Editing a minibinder against a DUF2442 protein

The target is a DUF2442 domain-containing protein from Alphaproteobacteria: MSTLEIDVGDIRPVAVEFTADELVVTLADGRRIATPLDWYPSLLHASAAARTNFELMPMGIHWPELDEDLGIAGMLRGRSATRASQA

The starting design is an 85-residue minibinder: SAIREVKIYRASSHSEAIEIVRETFRKAGIPEEKLEKVRRKLAKPPDPSKLLVRFYFSYEGILLVEIEDLEREVILAQAFFPIPQ

Here is the predicted structure of the unmutated complex.
Amino acid sequence: MSTLEIDVGDIRPVAVEFTADELVVTLADGRRIATPLDWYPSLLHASAAARTNFELMPMGIHWPELDEDLGIAGMLRGRSATRASQA
Amino acid sequence: SAIREVKIYRASSHSEAIEIVRETFRKAGIPEEKLEKVRRKLAKPPDPSKLLVRFYFSYEGILLVEIEDLEREVILAQAFFPIPQ
Repeated sequence: MSTLEIDVGDIRPVAVEFTADELVVTLADGRRIATPLDWYPSLLHASAAARTNFELMPMGIHWPELDEDLGIAGMLRGRSATRASQA
Repeated sequence: SAIREVKIYRASSHSEAIEIVRETFRKAGIPEEKLEKVRRKLAKPPDPSKLLVRFYFSYEGILLVEIEDLEREVILAQAFFPIPQ
């Protein structure tokens, strides 16, 4: 079976922004995902320096100072992290 | 697309999910010591009976491991791992 006729887009993150209450990720295909920051308590409670110290990965984001990894596929499914949802 | 391959497995316990990750790491050549990061991220042990373990392999040789509780619709653990080579 071929899935070549279905293009789910390029989920590679190219930008990450924080507002007062949201994490906003821009994908290579132009989509923007805005999600509540309180879904990720480690990000919510982090210093501005630690929060902005991130690495863009092929399919998500890594925060070396926070021990936090976030995959784009899960964001697109609307899933919070367990650590985020139990603040 | 950054995703080369997705492998998906069902698990009925945290210990079963961890064994699935262990075997996947072994096949991918990822050192077993890296498994501790997955164990640490599952440090809050509910007893869910419906878990989904997803492995996203990128063209760049990065693996994303994702363990989801299907009943609560939350991600219990996720982490990136470089694949040696």

The site combines a nonpolar patch around target Met57, Pro58 and Met59, an acidic strand containing Asp67 and Asp69, and a basic stretch with Arg77 and Arg79. The binder meets it mainly through a beta sheet. Each trial edits the parent sequence, meaning the best design so far. All structures here, and all gains, losses and ties, are computed rather than measured.

The first trial puts leucine in place of Glu73 and arginine in place of Phe80, both on the binder's fourth strand. Predicted affinity falls sharply. Glu73 lay against target Arg79, and Phe80 against target Met57, Met59, Gly60, Asp69 and Leu70. The variant cannot be placed reliably. A charge in that largely nonpolar spot may be costly, but the two edits cannot be separated.

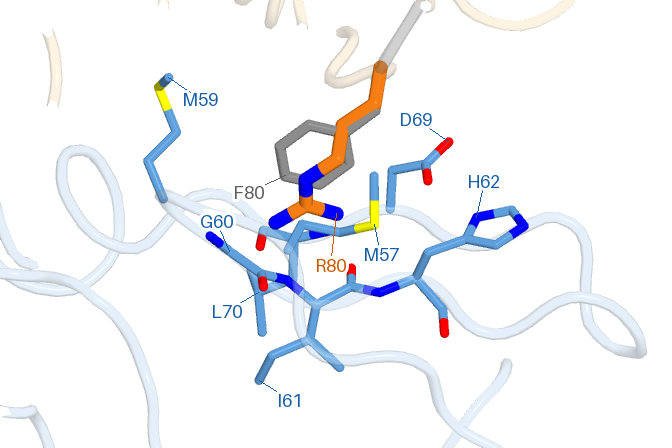
Arginine (orange) in place of Phe80 (gray), overlaid on the parent's pose, with target Met57, Met59 and Leu70 in blue. Only one of the repeated predictions is pictured each time, with dashes for its possible hydrogen bonds; the text counts only contacts that most of the models share.

Next come glutamine in place of Glu68, on the binder's third strand, and lysine in place of Phe80. This variant is expected to be a weaker binder. It sits differently, and neither new residue keeps a steady contact, so the ring's packing and the salt bridges to target Arg77 and Arg79 disappear together.

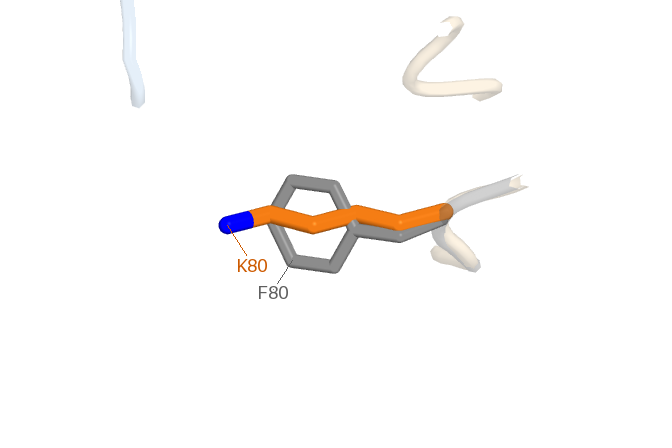
Lysine in place of Phe80, with the parent overlaid on the variant's pose.

With tyrosine in place of Phe80 as the only edit, the modelled interaction gets weaker. Tyrosine keeps most of the packing and adds hydrogen bonds, including to the backbone of target Met59 and Gly60, but it leaves Leu70, and the binder loses touch with target Thr82. The extra hydroxyl may shift how the strand sits.

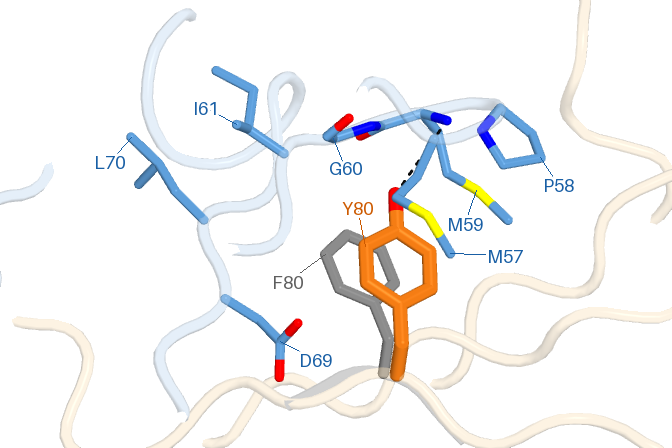
Tyrosine in place of Phe80, beside target Met59, Gly60 and Leu70.

Phenylalanine in place of Leu64, on the binder's third strand, leaves predicted affinity about the same. The larger side chain reaches beyond target Met59 to Leu70 and Gly71, while contacts with target Thr82 are lost elsewhere, perhaps cancelling the gain. The parent sequence stays.

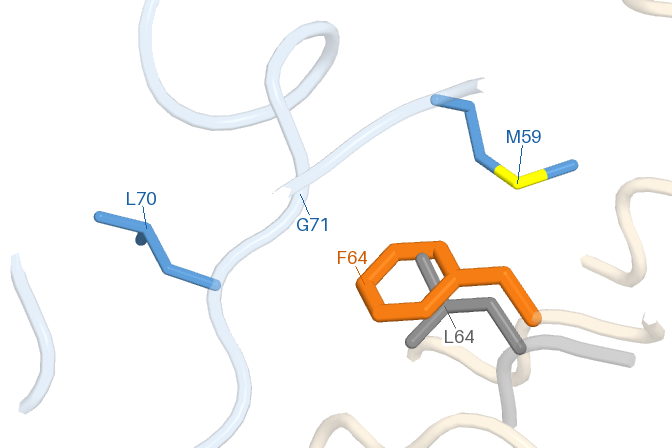
Phenylalanine in place of Leu64, with target Met59, Leu70 and Gly71.

Tryptophan in place of Ala2, in the binder's opening loop, together with tyrosine in place of Ile62, on its third strand, is expected to make little difference. Alanine rested on target Pro58, whereas tryptophan only grazes Gly9, Arg12 and Pro58. Tyrosine keeps target Met57 but loses Pro58. The added bulk brings no firm new packing, and neither edit is kept.

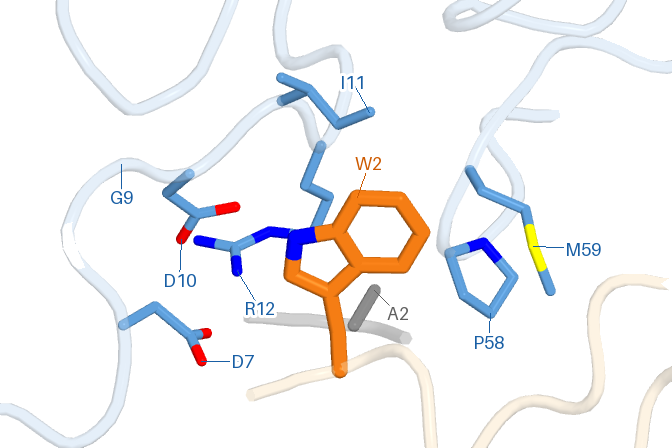
Tryptophan in place of Ala2, near target Gly9, Arg12 and Pro58.

Another trial pairs tryptophan in place of Phe57, on the binder's second strand, with histidine in place of Glu68. Predicted affinity holds roughly level, and the parent sequence stands. Either ring at position 57 merely brushes target Met59. Histidine gives up the salt bridges to target Arg77 and Arg79, while binder Arg54 comes to lie against Arg77, suggesting those bridges are dispensable here.

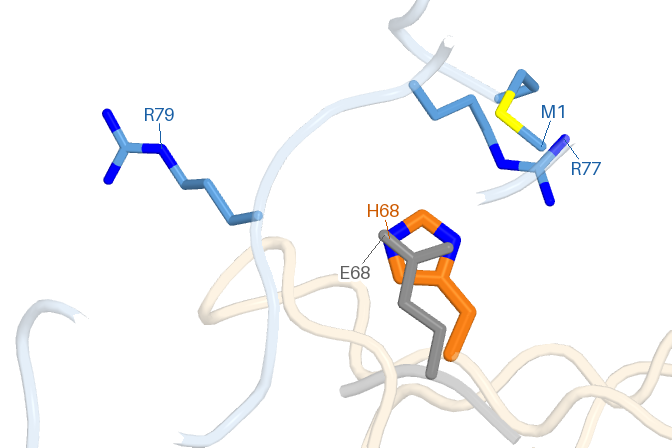
Histidine in place of binder Glu68, near target Arg77 and Arg79.

Glutamate in place of Lys41, on the binder's second helix, is expected to hurt badly. The lysine made a salt bridge with target Asp69 and a hydrogen bond to the backbone of Asp67. No dependable binding arrangement emerges for the variant, plausibly because an acid now faces an acidic strand.

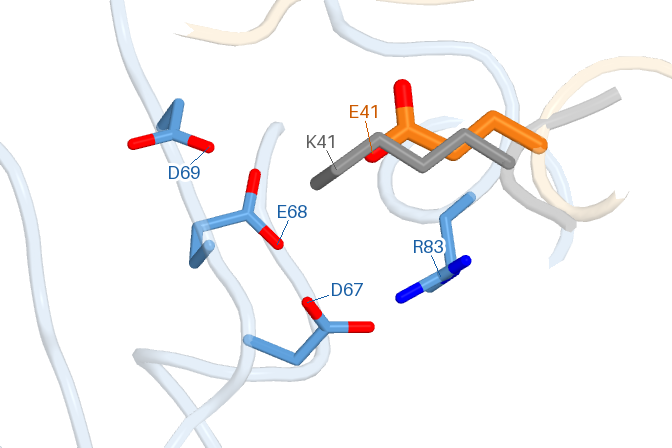
Glutamate in place of Lys41, overlaid on the parent's pose near target Asp67 and Asp69.

With histidine in place of Ala79, on the binder's fourth strand, predicted affinity rises. Alanine hardly reached target Asp69, but histidine hydrogen-bonds to it, as does the backbone of binder Phe80. Binder Ile3 also gains target Met59. These additions appear to outweigh several lost polar contacts between the second helix and the acidic strand. His79 joins the parent sequence.

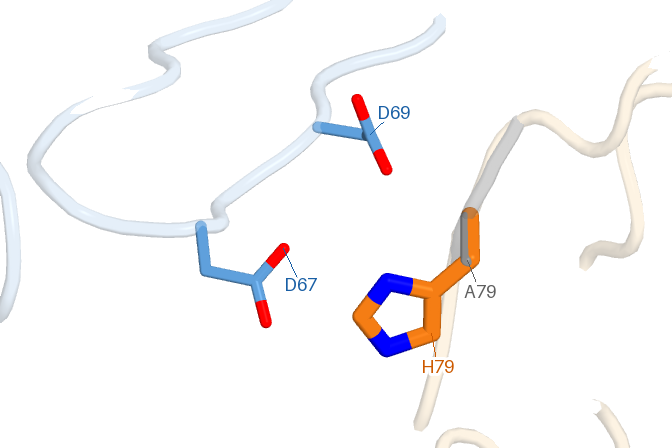
Histidine in place of Ala79, with target Asp67 and Asp69.

The next trial puts methionine in place of Ser58, on the binder's second strand, and glutamine in place of Glu68. The modelled interaction gets much weaker. Serine sat against target Pro58 and Met59, and glutamate paired with Arg77 and Arg79. Methionine may crowd the patch, though with two edits and no trustworthy pose, that is a guess.

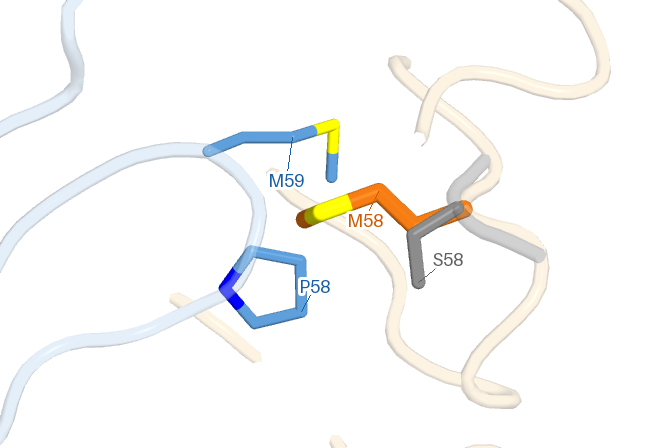
Methionine in place of Ser58, overlaid on the parent's pose beside target Pro58 and Met59.

Isoleucine in place of Leu64 is expected to give a far weaker binder. In this parent the leucine only skims target Met59 and Gly71, and the variant has no reliable placement, so the contacts do not explain the drop. Branching closer to the backbone might disturb local packing.

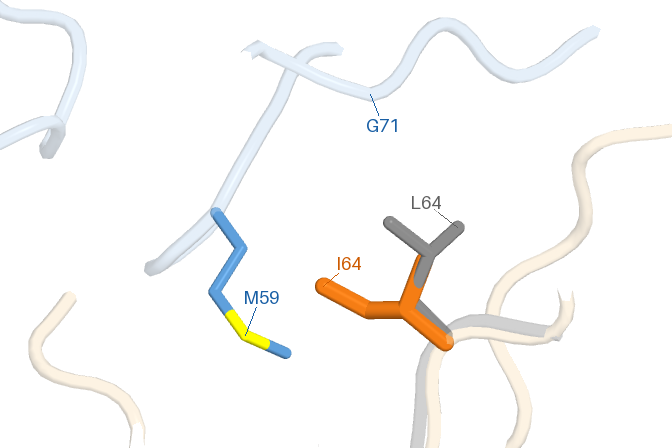
Isoleucine in place of Leu64, overlaid on the parent's pose near target Met59 and Gly71.

With proline in place of Ala2 and valine in place of Ile8, on the binder's first strand, predicted affinity increases. Where alanine met only target Pro58, the compact proline ring nestles against Ile11, Arg12, Pro58 and Met59. Target Met59 also gains binder Leu64 and loses Ser58. Position 8 has no lasting target contact before or after, but could act through the fold, so the credit belongs to the pair. Both carry forward.

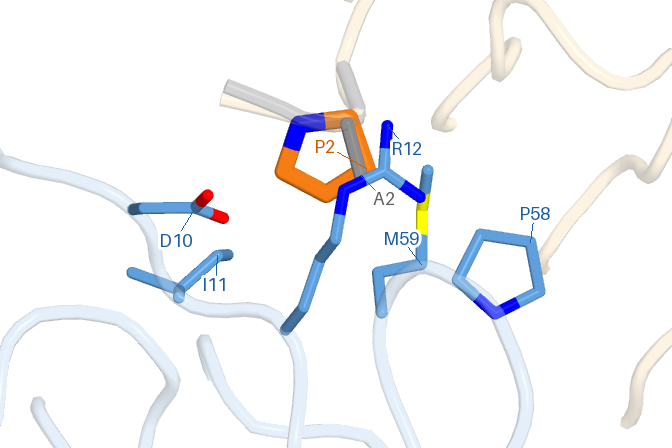
Proline in place of Ala2, among target Ile11, Arg12, Pro58 and Met59.

Proline in place of Ile75, on the binder's fourth strand, makes predicted affinity fall steeply. Isoleucine lay against target Arg79 and shared a backbone hydrogen bond with Ser80. Proline scarcely reaches Arg79, and that bond is gone. Lacking an amide hydrogen and restricting the backbone, proline probably suits this pairing poorly.

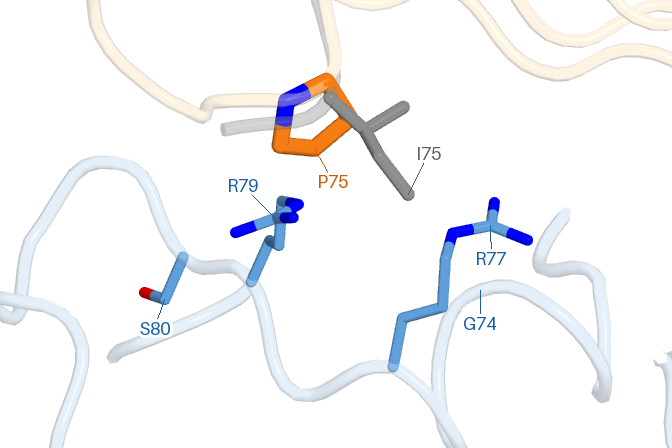
Proline in place of Ile75, near target Arg79 and Ser80.

Next door, leucine in place of Val74 is expected neither to help nor to hurt much, and is not kept. Both nonpolar side chains rest on target Thr82 and Arg83, so the extra carbon seems to add little.

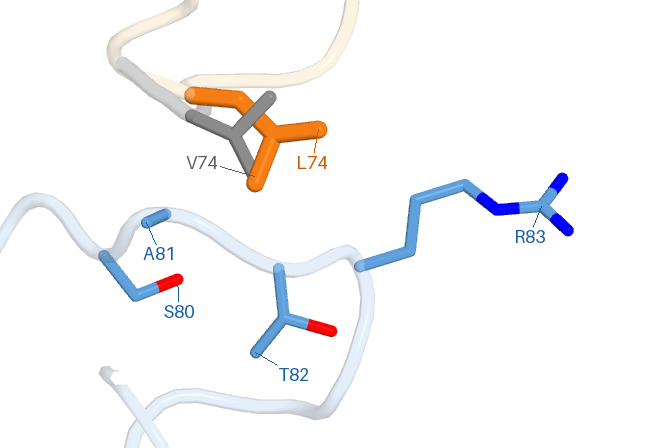
Leucine in place of Val74, beside target Thr82 and Arg83.

With phenylalanine in place of Ser1, at the binder's tip, predicted affinity decreases. Serine only brushed target Gly9 and Asp10, while phenylalanine contacts Ile6 and Val8 and hydrogen-bonds through its backbone to Asp10. These added contacts leave the decline unexplained.

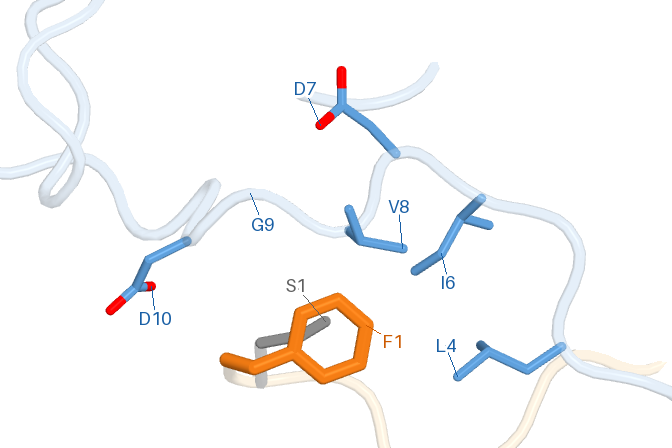
Phenylalanine in place of Ser1, with target Ile6, Val8 and Asp10.

Aspartate in place of binder Glu68 leaves the modelled interaction essentially unchanged. The shorter acid keeps the salt bridge to target Arg79 but loses Arg77, which binder Arg54 now leans on. That bridge again looks optional, and the parent sequence retains glutamate.

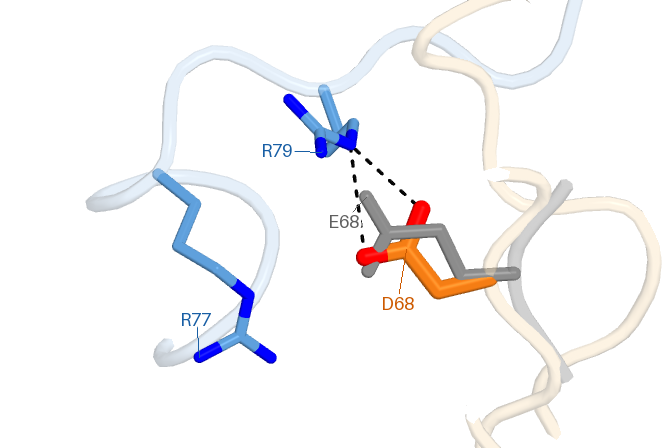
Aspartate in place of binder Glu68, with target Arg77 and Arg79.

Tryptophan in place of Pro2 is expected to hurt greatly. Of target Ile11, Arg12, Pro58 and Met59, it holds only Arg12. Tryptophan was part of a neutral pair when it replaced alanine, so the cost here probably reflects losing proline's close fit.

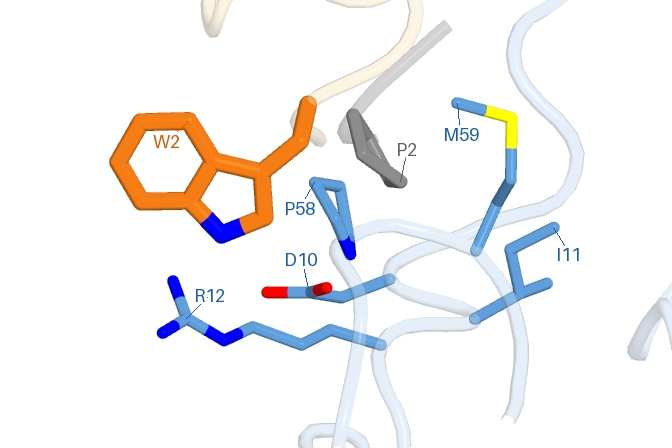
Tryptophan in place of Pro2, near target Ile11, Arg12, Pro58 and Met59.

Phenylalanine in place of Leu64 is tried again on the current parent sequence, and the modelled interaction gets stronger. The ring keeps target Met59 and adds Gly71. Binder Ser58 regains Met59 as Tyr56 leaves it, and binder Arg54 settles against target Arg77. The edit is kept. Since it was neutral earlier, the intervening edits may have changed how the ring fits.

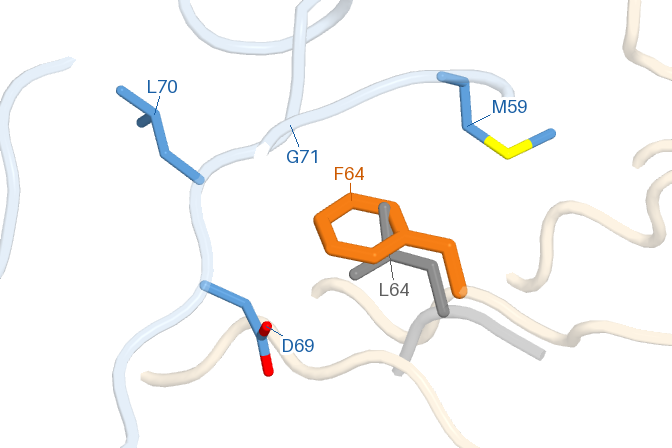
Phenylalanine in place of Leu64, beside target Met59 and Gly71.

The best design carries Pro2, Val8, Phe64 and His79, and is expected to be a much stronger binder than the start: SPIREVKVYRASSHSEAIEIVRETFRKAGIPEEKLEKVRRKLAKPPDPSKLLVRFYFSYEGILFVEIEDLEREVILAQHFFPIPQ

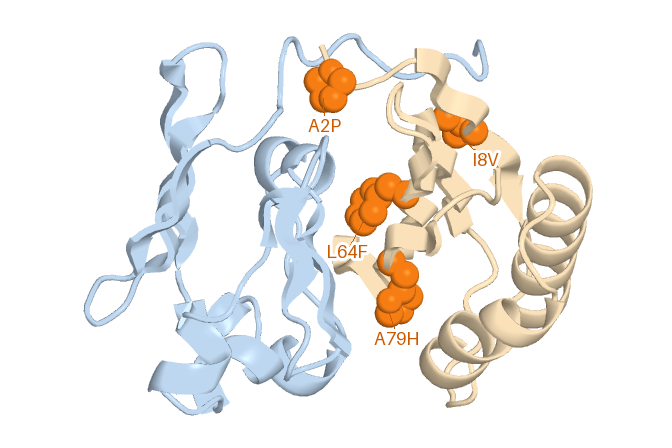
The final complex, with the target pale blue, the binder pale orange and the side chains that differ from the start as orange spheres.

Against this target, the predictions favor well-fitted nonpolar side chains around target Met57, Pro58 and Met59: phenylalanine at binder positions 80 and, in the final context, 64, alongside Pro2, Ile3, Ile62 and the small Ser58. Toward the acidic strand they favor a positive Lys41, which finally pairs with target Glu68, and histidine at 79, although its own hydrogen bond is not evident in the final model. At the basic stretch, binder Tyr56 and Glu66 offer untested polar contacts to target Arg77, Ile75 pairs its backbone with target Ser80, and binder position 68 tolerates some change.

The predictions disfavor an acid at binder position 41, proline at 75, isoleucine at 64, phenylalanine at 1, tryptophan in place of Pro2, and tyrosine or, probably, a positive charge at 80.